# Nanobody mutations at a mixed hydrophobic and charged site on an addiction module toxin

The site on this bacterial addiction module toxin mixes hydrophobic side chains with lysines, arginines and a glutamate, mostly on helices beside a short strand. A binder must cover the nonpolar surface without stranding the charges around it. All structures and outcomes below are computed, and none has been confirmed by experiment.

Target sequence: MYQVILEEPVQRQIRKLDPFVQKRLFRALVKLEKNPRAAGTKKLRGINDLYRLRVGDFRVLYQIEDDKLFVLVVALGHRRDIYRF

Starting nanobody: QVQLVESGGGLVRTGGSLRLSCAASGSLTFFNIWKWYRQAPGLQREWIATISSGEPPVYASSVEGRFTGSRENEETVYLYLNNLEPEDTAVYYCEVFDLLRNKSYWGQGTQVTVSS

This is the structural model for those sequences.
Amino acid sequence: MYQVILEEPVQRQIRKLDPFVQKRLFRALVKLEKNPRAAGTKKLRGINDLYRLRVGDFRVLYQIEDDKLFVLVVALGHRRDIYRF
Amino acid sequence: QVQLVESGGGLVRTGGSLRLSCAASGSLTFFNIWKWYRQAPGLQREWIATISSGEPPVYASSVEGRFTGSRENEETVYLYLNNLEPEDTAVYYCEVFDLLRNKSYWGQGTQVTVSS
């Protein structure tokens, strides 16, 4: 089991989201704890273990630390604001 | 400040059952994940269950089928221990992690002792 950790900017973004989006996002983050490489995730450009998960109109960017068993969420972006993620 | 209190431990015979509870004092954000652990004397703490809103509970293979986790409300979770065996003897701990604070809160633990 992995532990999901949110960087502070991501925490602030989430606090401002609509409650329905928050619930959907929370469910997706819970699933990452079980398998951060499950179907629906995508590994991005290979310099780091950077991954993307789509949640509705949002994209979640995260890193996986296998030796410490945590997932660090580094960015959250809406598809309409593509340069924010 | 959030504080957790476990309860419901005790002495039970092999094949018996217990219900553990974990209650939080203070407010958590909606982004919280509850976990149960146990630690037998001289062993490493072992994760046994994860309980979260909106998803089925997840269990370690050592307890799957015998233990059931459930969420009573925003501040309370249960762990039902069934078909207990002597190797289940341990101090049982709950943890809640608040993802919007990146903080874990732990209880003091509750002792479960299974006699033959």

Numbering is sequential along each chain and follows no antibody scheme. Mutations are always in the nanobody, and each round is compared with the parent, the best design so far.

## CDR2 and the charged helix

In round 1, Glu55→Ser appears to impair predicted binding severely. The parent's Glu55 forms a salt bridge with target Arg27 and lies against target Val30 and Lys31. Serine has neither the charge nor the reach for this, which may explain why the variant cannot be placed reliably.

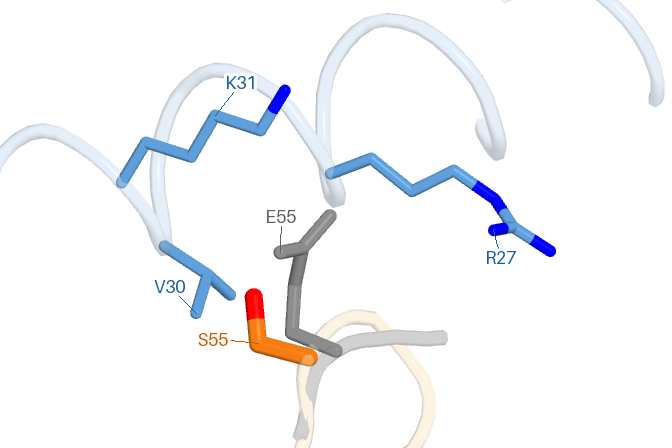
Glu55→Ser near target Arg27, Val30 and Lys31, with the old side chain gray, the new one orange and target residues blue. Only one of the repeated predictions is pictured each time, with dashes for its possible hydrogen bonds; only those that persist from model to model count as bonds in the text.

In round 2, Thr50→Tyr outperforms the parent in the prediction. Threonine touches only target Met1, whereas tyrosine also reaches Val30 and hydrogen-bonds to Glu33. Binder Glu55 and the Pro56 backbone now engage target Lys34, although binder Lys35 loses its salt bridge to target Glu33. A ring with a polar tip seems to suit this mixed patch, and the variant becomes the parent.

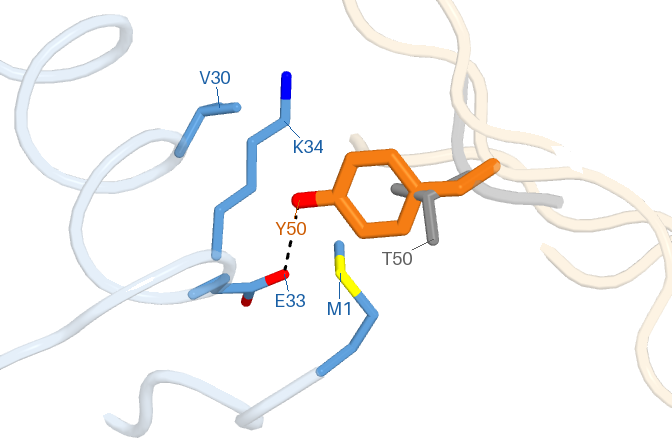
Thr50→Tyr with target Met1, Val30, Glu33 and Lys34.

Adding Gly54→Lys in round 3 is expected to make binding much weaker. Glycine only grazes target Arg27, and the lysine variant has no dependable pose. Repulsion from that arginine is a plausible cause.

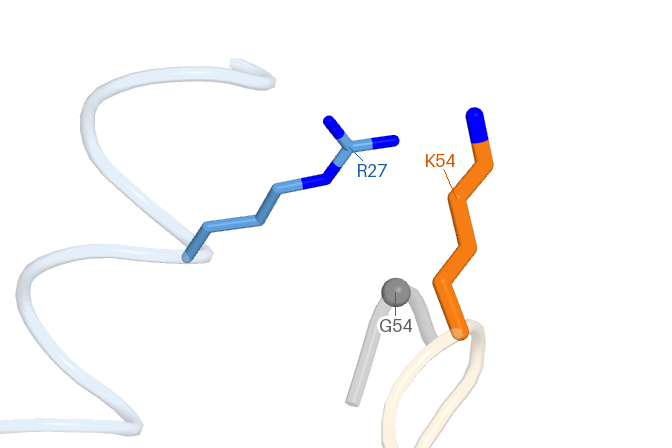
Gly54→Lys laid onto the parent's pose, beside target Arg27.

## The three loops and the hydrophobic surface

Round 4 combines Phe30→Ile, Ile33→Val, Tyr50→Trp and Leu99→Ala, which appear to impair modelled binding greatly. In the parent, these positions cover target residues including Phe26, Leu29 and Val30. The nanobody now shifts, bringing its Val33 and Trp50 against target Leu72. Three of the mutations shrink hydrophobic side chains and may loosen the original fit, but none can be singled out.

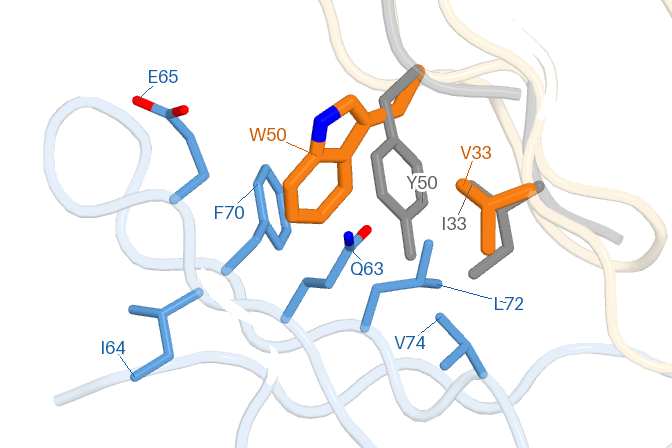
Tyr50→Trp and Ile33→Val near target Phe70, Leu72 and Val74, with the parent laid onto the variant's pose.

In round 5, the set Ile33→Leu, Ser53→Thr and Glu55→Thr falls far below the parent in the prediction. No credible pose emerges. The set reshapes a contact with target Phe26 and Val30 and removes the acid paired with target Lys34. Losing Glu55 could suffice, as round 1 suggests.

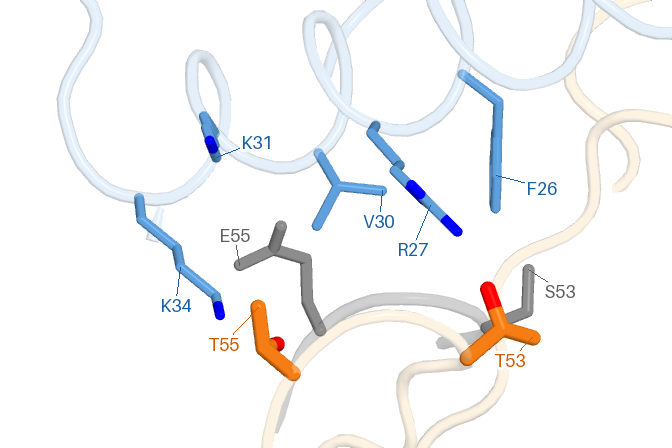
Glu55→Thr and Ser53→Thr laid onto the parent's pose, near target Phe26, Arg27 and Lys34.

Introducing Phe30→Leu, Phe31→Leu, Tyr50→Gly and Glu55→Lys in round 6 should make predicted binding far weaker. Three aromatic rings leave the interface, and a positive charge replaces the acid facing target Lys31 and Lys34. The placement becomes uncertain, and the contributions cannot be separated.

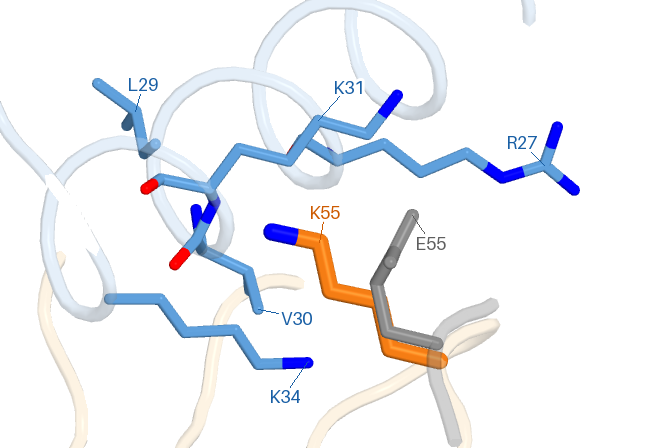
Glu55→Lys laid onto the parent's pose, near target Arg27, Lys31 and Lys34.

In round 7, Ile33→Glu, Gly54→Thr and Leu100→Lys appear to damage computed binding badly. The parent's Ile33 rests on target Phe26 and Val30, and its Leu100 on target Gln11, Ile14 and Arg15. Charges at these two packing positions may be why no reliable complex is found.

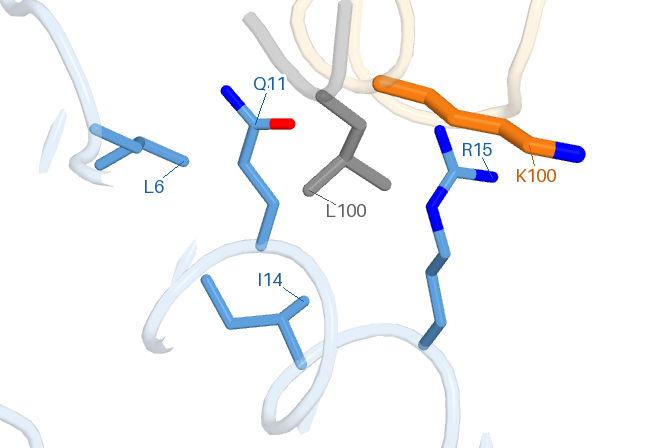
Leu100→Lys laid onto the parent's pose, near target Gln11, Ile14 and Arg15.

In round 8, Phe31→Leu alone underperforms the parent by a wide predicted margin. Phenylalanine spans target Ile14, Gln22, Phe26 and Leu29, while leucine keeps only Phe26. Binder Phe30 also loses its contact with that ring. Hydrophobicity alone is apparently insufficient at position 31, where reach and shape seem to matter.

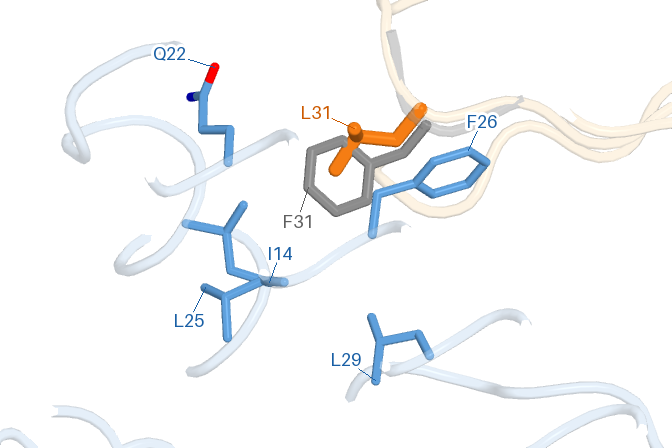
Phe31→Leu with target Ile14, Gln22, Phe26 and Leu29.

Adding Tyr50→Phe, Pro56→Ile and Leu100→Tyr in round 9 is expected to weaken binding sharply. The set deletes the hydroxyl that bonds to target Glu33, replaces a proline whose backbone bonds to target Lys34, and puts a bulky ring near target Ile14. With no trustworthy pose, the cause remains open.

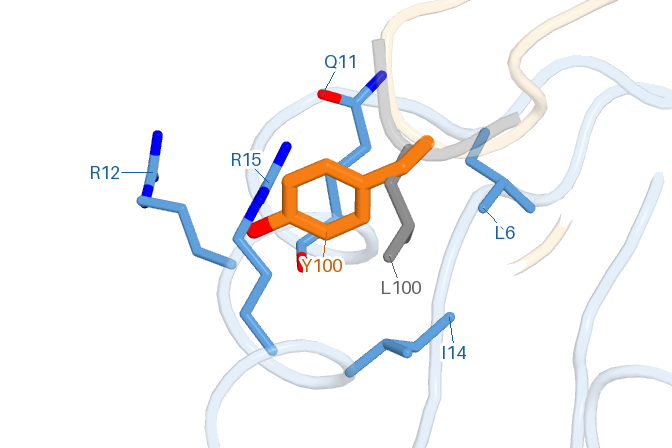
Leu100→Tyr laid onto the parent's pose, near target Gln11, Ile14 and Arg15.

In round 10, Ser52→Tyr appears to impair predicted binding heavily. Serine fits against target Phe26 and Val30, but tyrosine retains only Val30. Binder Tyr50 loses its hydrogen bond to target Glu33, and binder Pro56 its backbone bond to target Lys34. The larger side chain probably crowds its neighbours out of position.

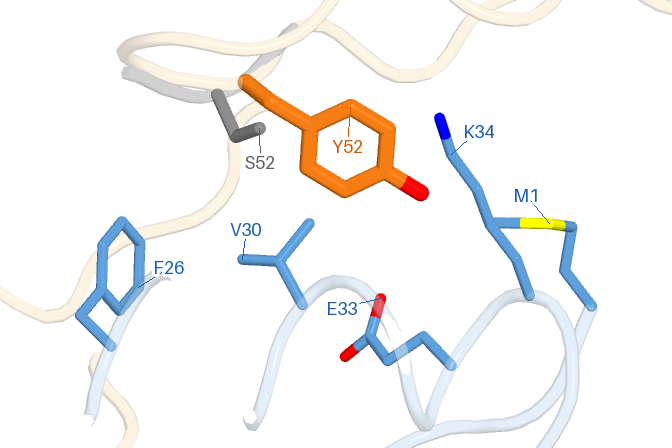
Ser52→Tyr with target Phe26, Val30, Glu33 and Lys34.

In round 11, the set Phe31→Met, Leu100→Met and Arg101→Lys is predicted to outperform the parent. Binder Met31 keeps target Ile14, Gln22 and Phe26, suggesting that a long, flexible chain reaches where leucine does not. The backbones of binder Met100 and Leu99 gain hydrogen bonds to target Gln11. Lys101, though still positive, avoids the arginine's close approach to target Arg15. Any of these may contribute, and all three mutations are carried forward.

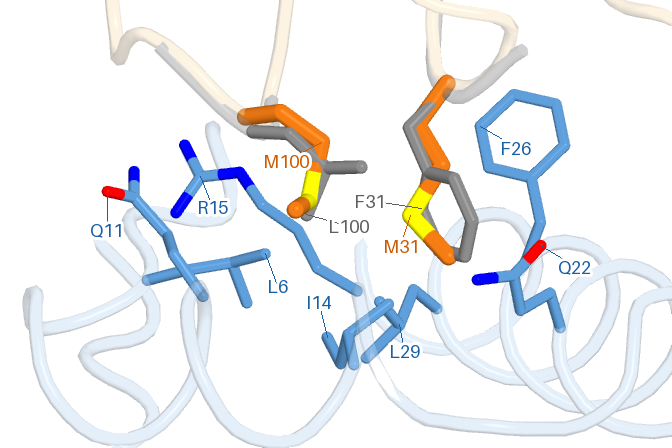
Phe31→Met and Leu100→Met with target Gln11, Ile14, Arg15, Gln22 and Phe26.

## The strand, the N-terminus and the adjoining helices

Adding Ile33→Val, Ser53→Phe and Phe97→Ser in round 12 should make modelled binding much weaker. Valine keeps target Phe26 but loses Val30, and Ser97 gives up the contact with target Gln3. The new Phe53 merely brushes target Phe26 and Arg27, so it probably offers little compensation.

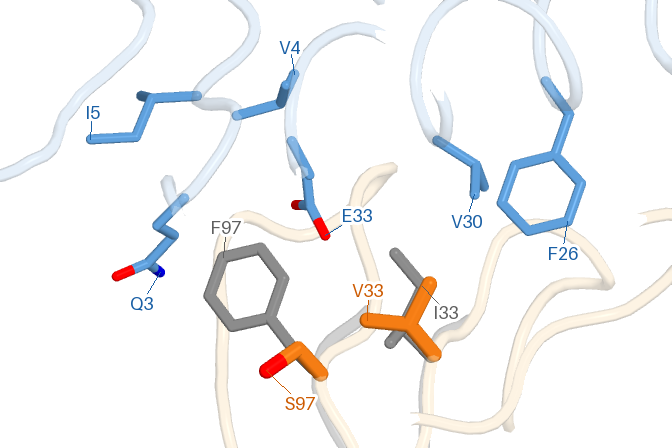
Ile33→Val and Phe97→Ser with target Gln3, Phe26 and Val30.

In round 13, Tyr50→Glu appears to impair predicted binding. Packing on target Met1 and Val30 disappears, and the hydrogen bond to target Glu33 gives way to two negative charges close together. New contacts from binder Trp47, Ser52 and Phe97 apparently fail to offset this.

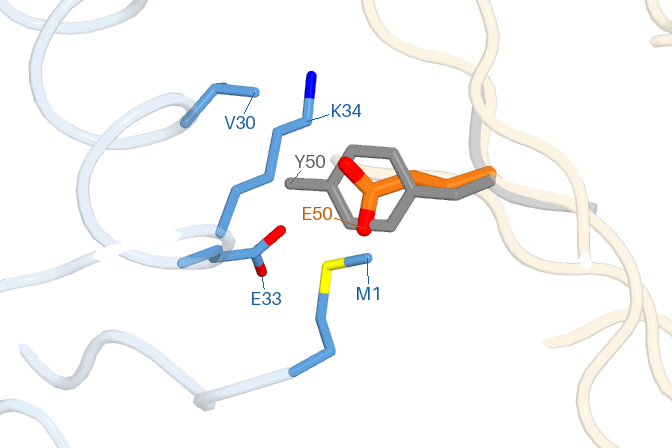
Tyr50→Glu with target Met1, Val30, Glu33 and Lys34.

In round 14, Phe97→Tyr roughly matches the parent in the prediction. The ring stays on target Gln3, and the hydroxyl adds a hydrogen bond to the backbone of target Val4. That bond may only repay the cost of shedding water, and the parent is kept.

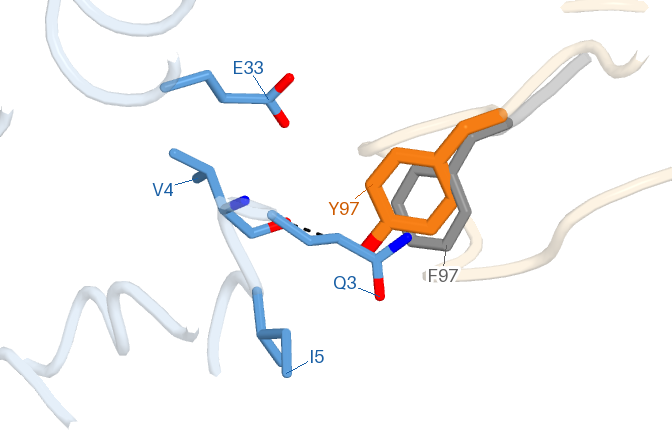
Phe97→Tyr with target Gln3, Val4 and Ile5.

Introducing Met31→Ser in round 15 is expected to make binding far weaker. Methionine bridges target Ile14, Gln22 and Phe26, whereas the serine variant has no convincing pose. As with leucine, the likely problem is a side chain too short for this space.

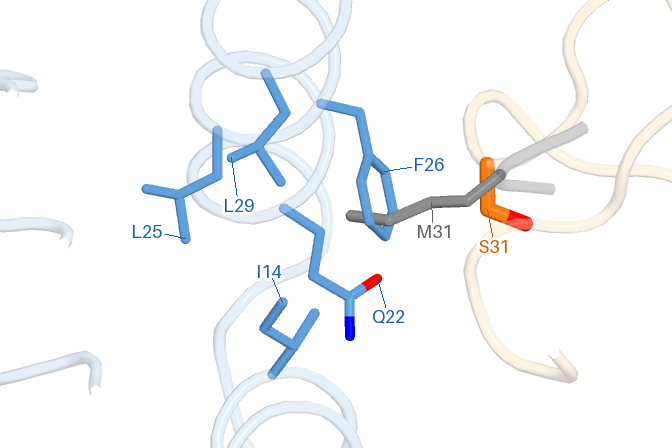
Met31→Ser with target Ile14, Gln22 and Phe26.

In round 16, Phe30→Leu, Tyr50→Trp and Ser53→Gly appear to leave computed binding about unchanged. Tryptophan preserves the hydrogen bond to target Glu33 and covers target Met1, Val30 and Lys34. Binder Leu30 loses target Gln22, and Gly53 makes no lasting contact. Gains and losses may cancel, and the parent stays. Tryptophan can evidently fit here, so it is unlikely to explain round 4 alone.

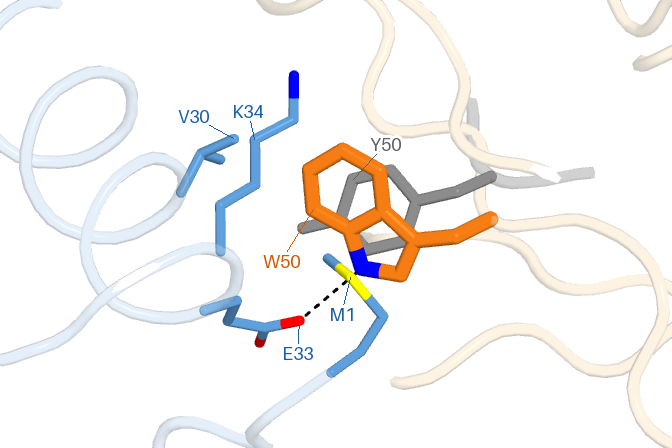
Tyr50→Trp with target Met1, Val30, Glu33 and Lys34.

In round 17, Val58→Asp is predicted to stand about level with the parent. Valine rests against target Lys34, while aspartate adds a salt bridge to it and touches target Met1. Binder Glu55, already paired with that lysine, loses contact with target Lys31. A second acid may be redundant, and it is not retained.

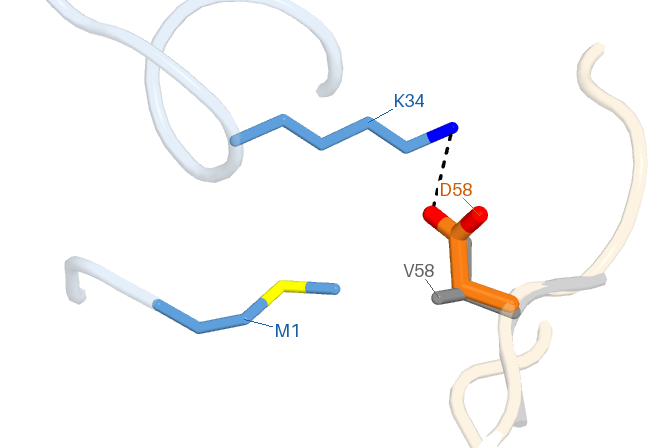
Val58→Asp with target Met1 and Lys34.

Adding Gly54→Ile, Phe97→Tyr, Leu99→Met and Met100→Leu in round 18 should make predicted binding tighter. Where glycine scarcely meets the target, isoleucine covers its Phe26, Arg27 and Val30. Binder Met99 adds target Leu6 to the existing Val4 and Leu29 contacts, and Tyr97 again bonds to the target Val4 backbone. Both backbone bonds to target Gln11 disappear. Broader hydrophobic packing is a plausible source of the gain, although no mutation is isolated. All four pass into the new parent.

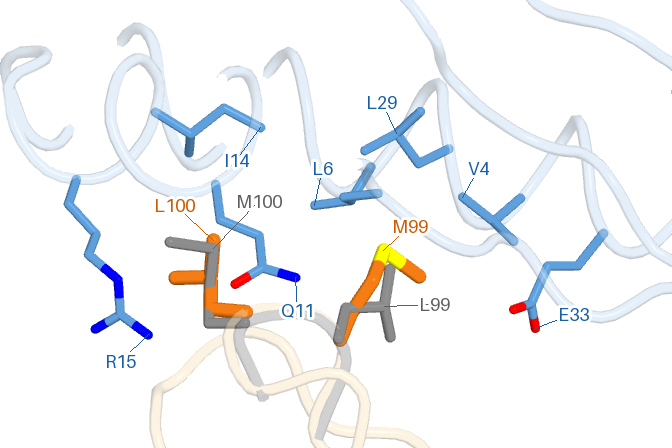
Leu99→Met and Met100→Leu with target Val4, Leu6, Gln11, Ile14, Arg15 and Leu29.

In round 19, Ile54→Gln, Glu95→Gln, Tyr97→Val and Lys101→Trp appear to impair modelled binding. Gln54 touches the same target residues as isoleucine but is more polar, and Gln95 makes no consistent contact. Val97 loses the bond to target Val4 and most contact with Gln3. Trp101 settles on target Arg15, while binder Leu100 loses its backbone bond to that residue. The cost may be shared, and the parent is kept.

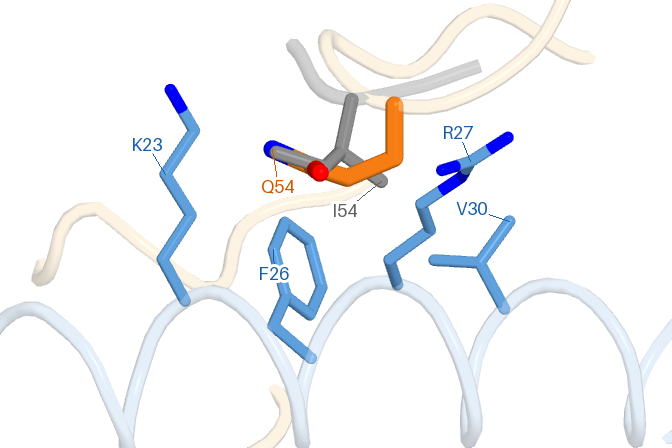
Ile54→Gln with target Lys23, Phe26, Arg27 and Val30.

## What the target wants from a binder

The best design comes from round 18. It has a confidently modelled interface and is predicted to bind far better than the start. It carries Phe31→Met, Thr50→Tyr, Gly54→Ile, Phe97→Tyr, Leu99→Met and Arg101→Lys, with position 100 back to leucine.

Final nanobody: QVQLVESGGGLVRTGGSLRLSCAASGSLTFMNIWKWYRQAPGLQREWIAYISSIEPPVYASSVEGRFTGSRENEETVYLYLNNLEPEDTAVYYCEVYDMLKNKSYWGQGTQVTVSS

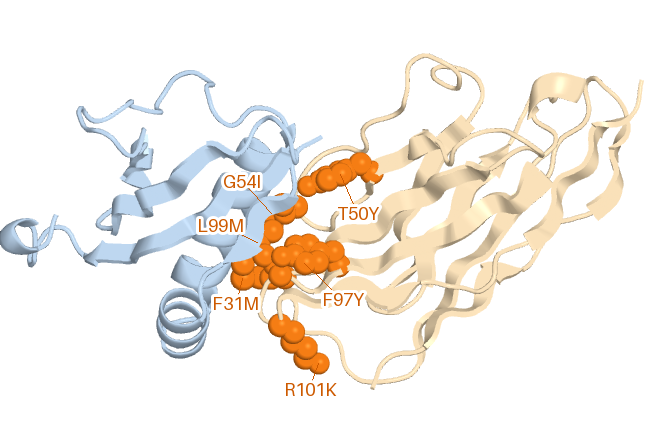
The whole final complex, with the target pale blue, the nanobody pale orange and side chains that differ from the start as orange spheres.

The predictions favor broad hydrophobic coverage around target Phe26. Binder position 31 needs a side chain that also reaches target Ile14, such as methionine or phenylalanine. Isoleucines at 33 and 54, methionine at 99 and leucine or methionine at 100 extend this packing, though the evidence for them comes from combined mutations. An aromatic ring at 97 suits target Gln3, with or without a hydroxyl.

At the charged margin, the predictions favor an aromatic hydrogen-bond donor at binder position 50, covering target Met1 and Val30 while bonding to Glu33. They also favor glutamate at 55, paired with target Arg27 and Lys34. They disfavor an acid at 50, lysine at 54, a bulky ring at 52, leucine or serine at 31, and loss of the charge at 55. An extra hydrogen bond or salt bridge does not by itself ensure a predicted gain.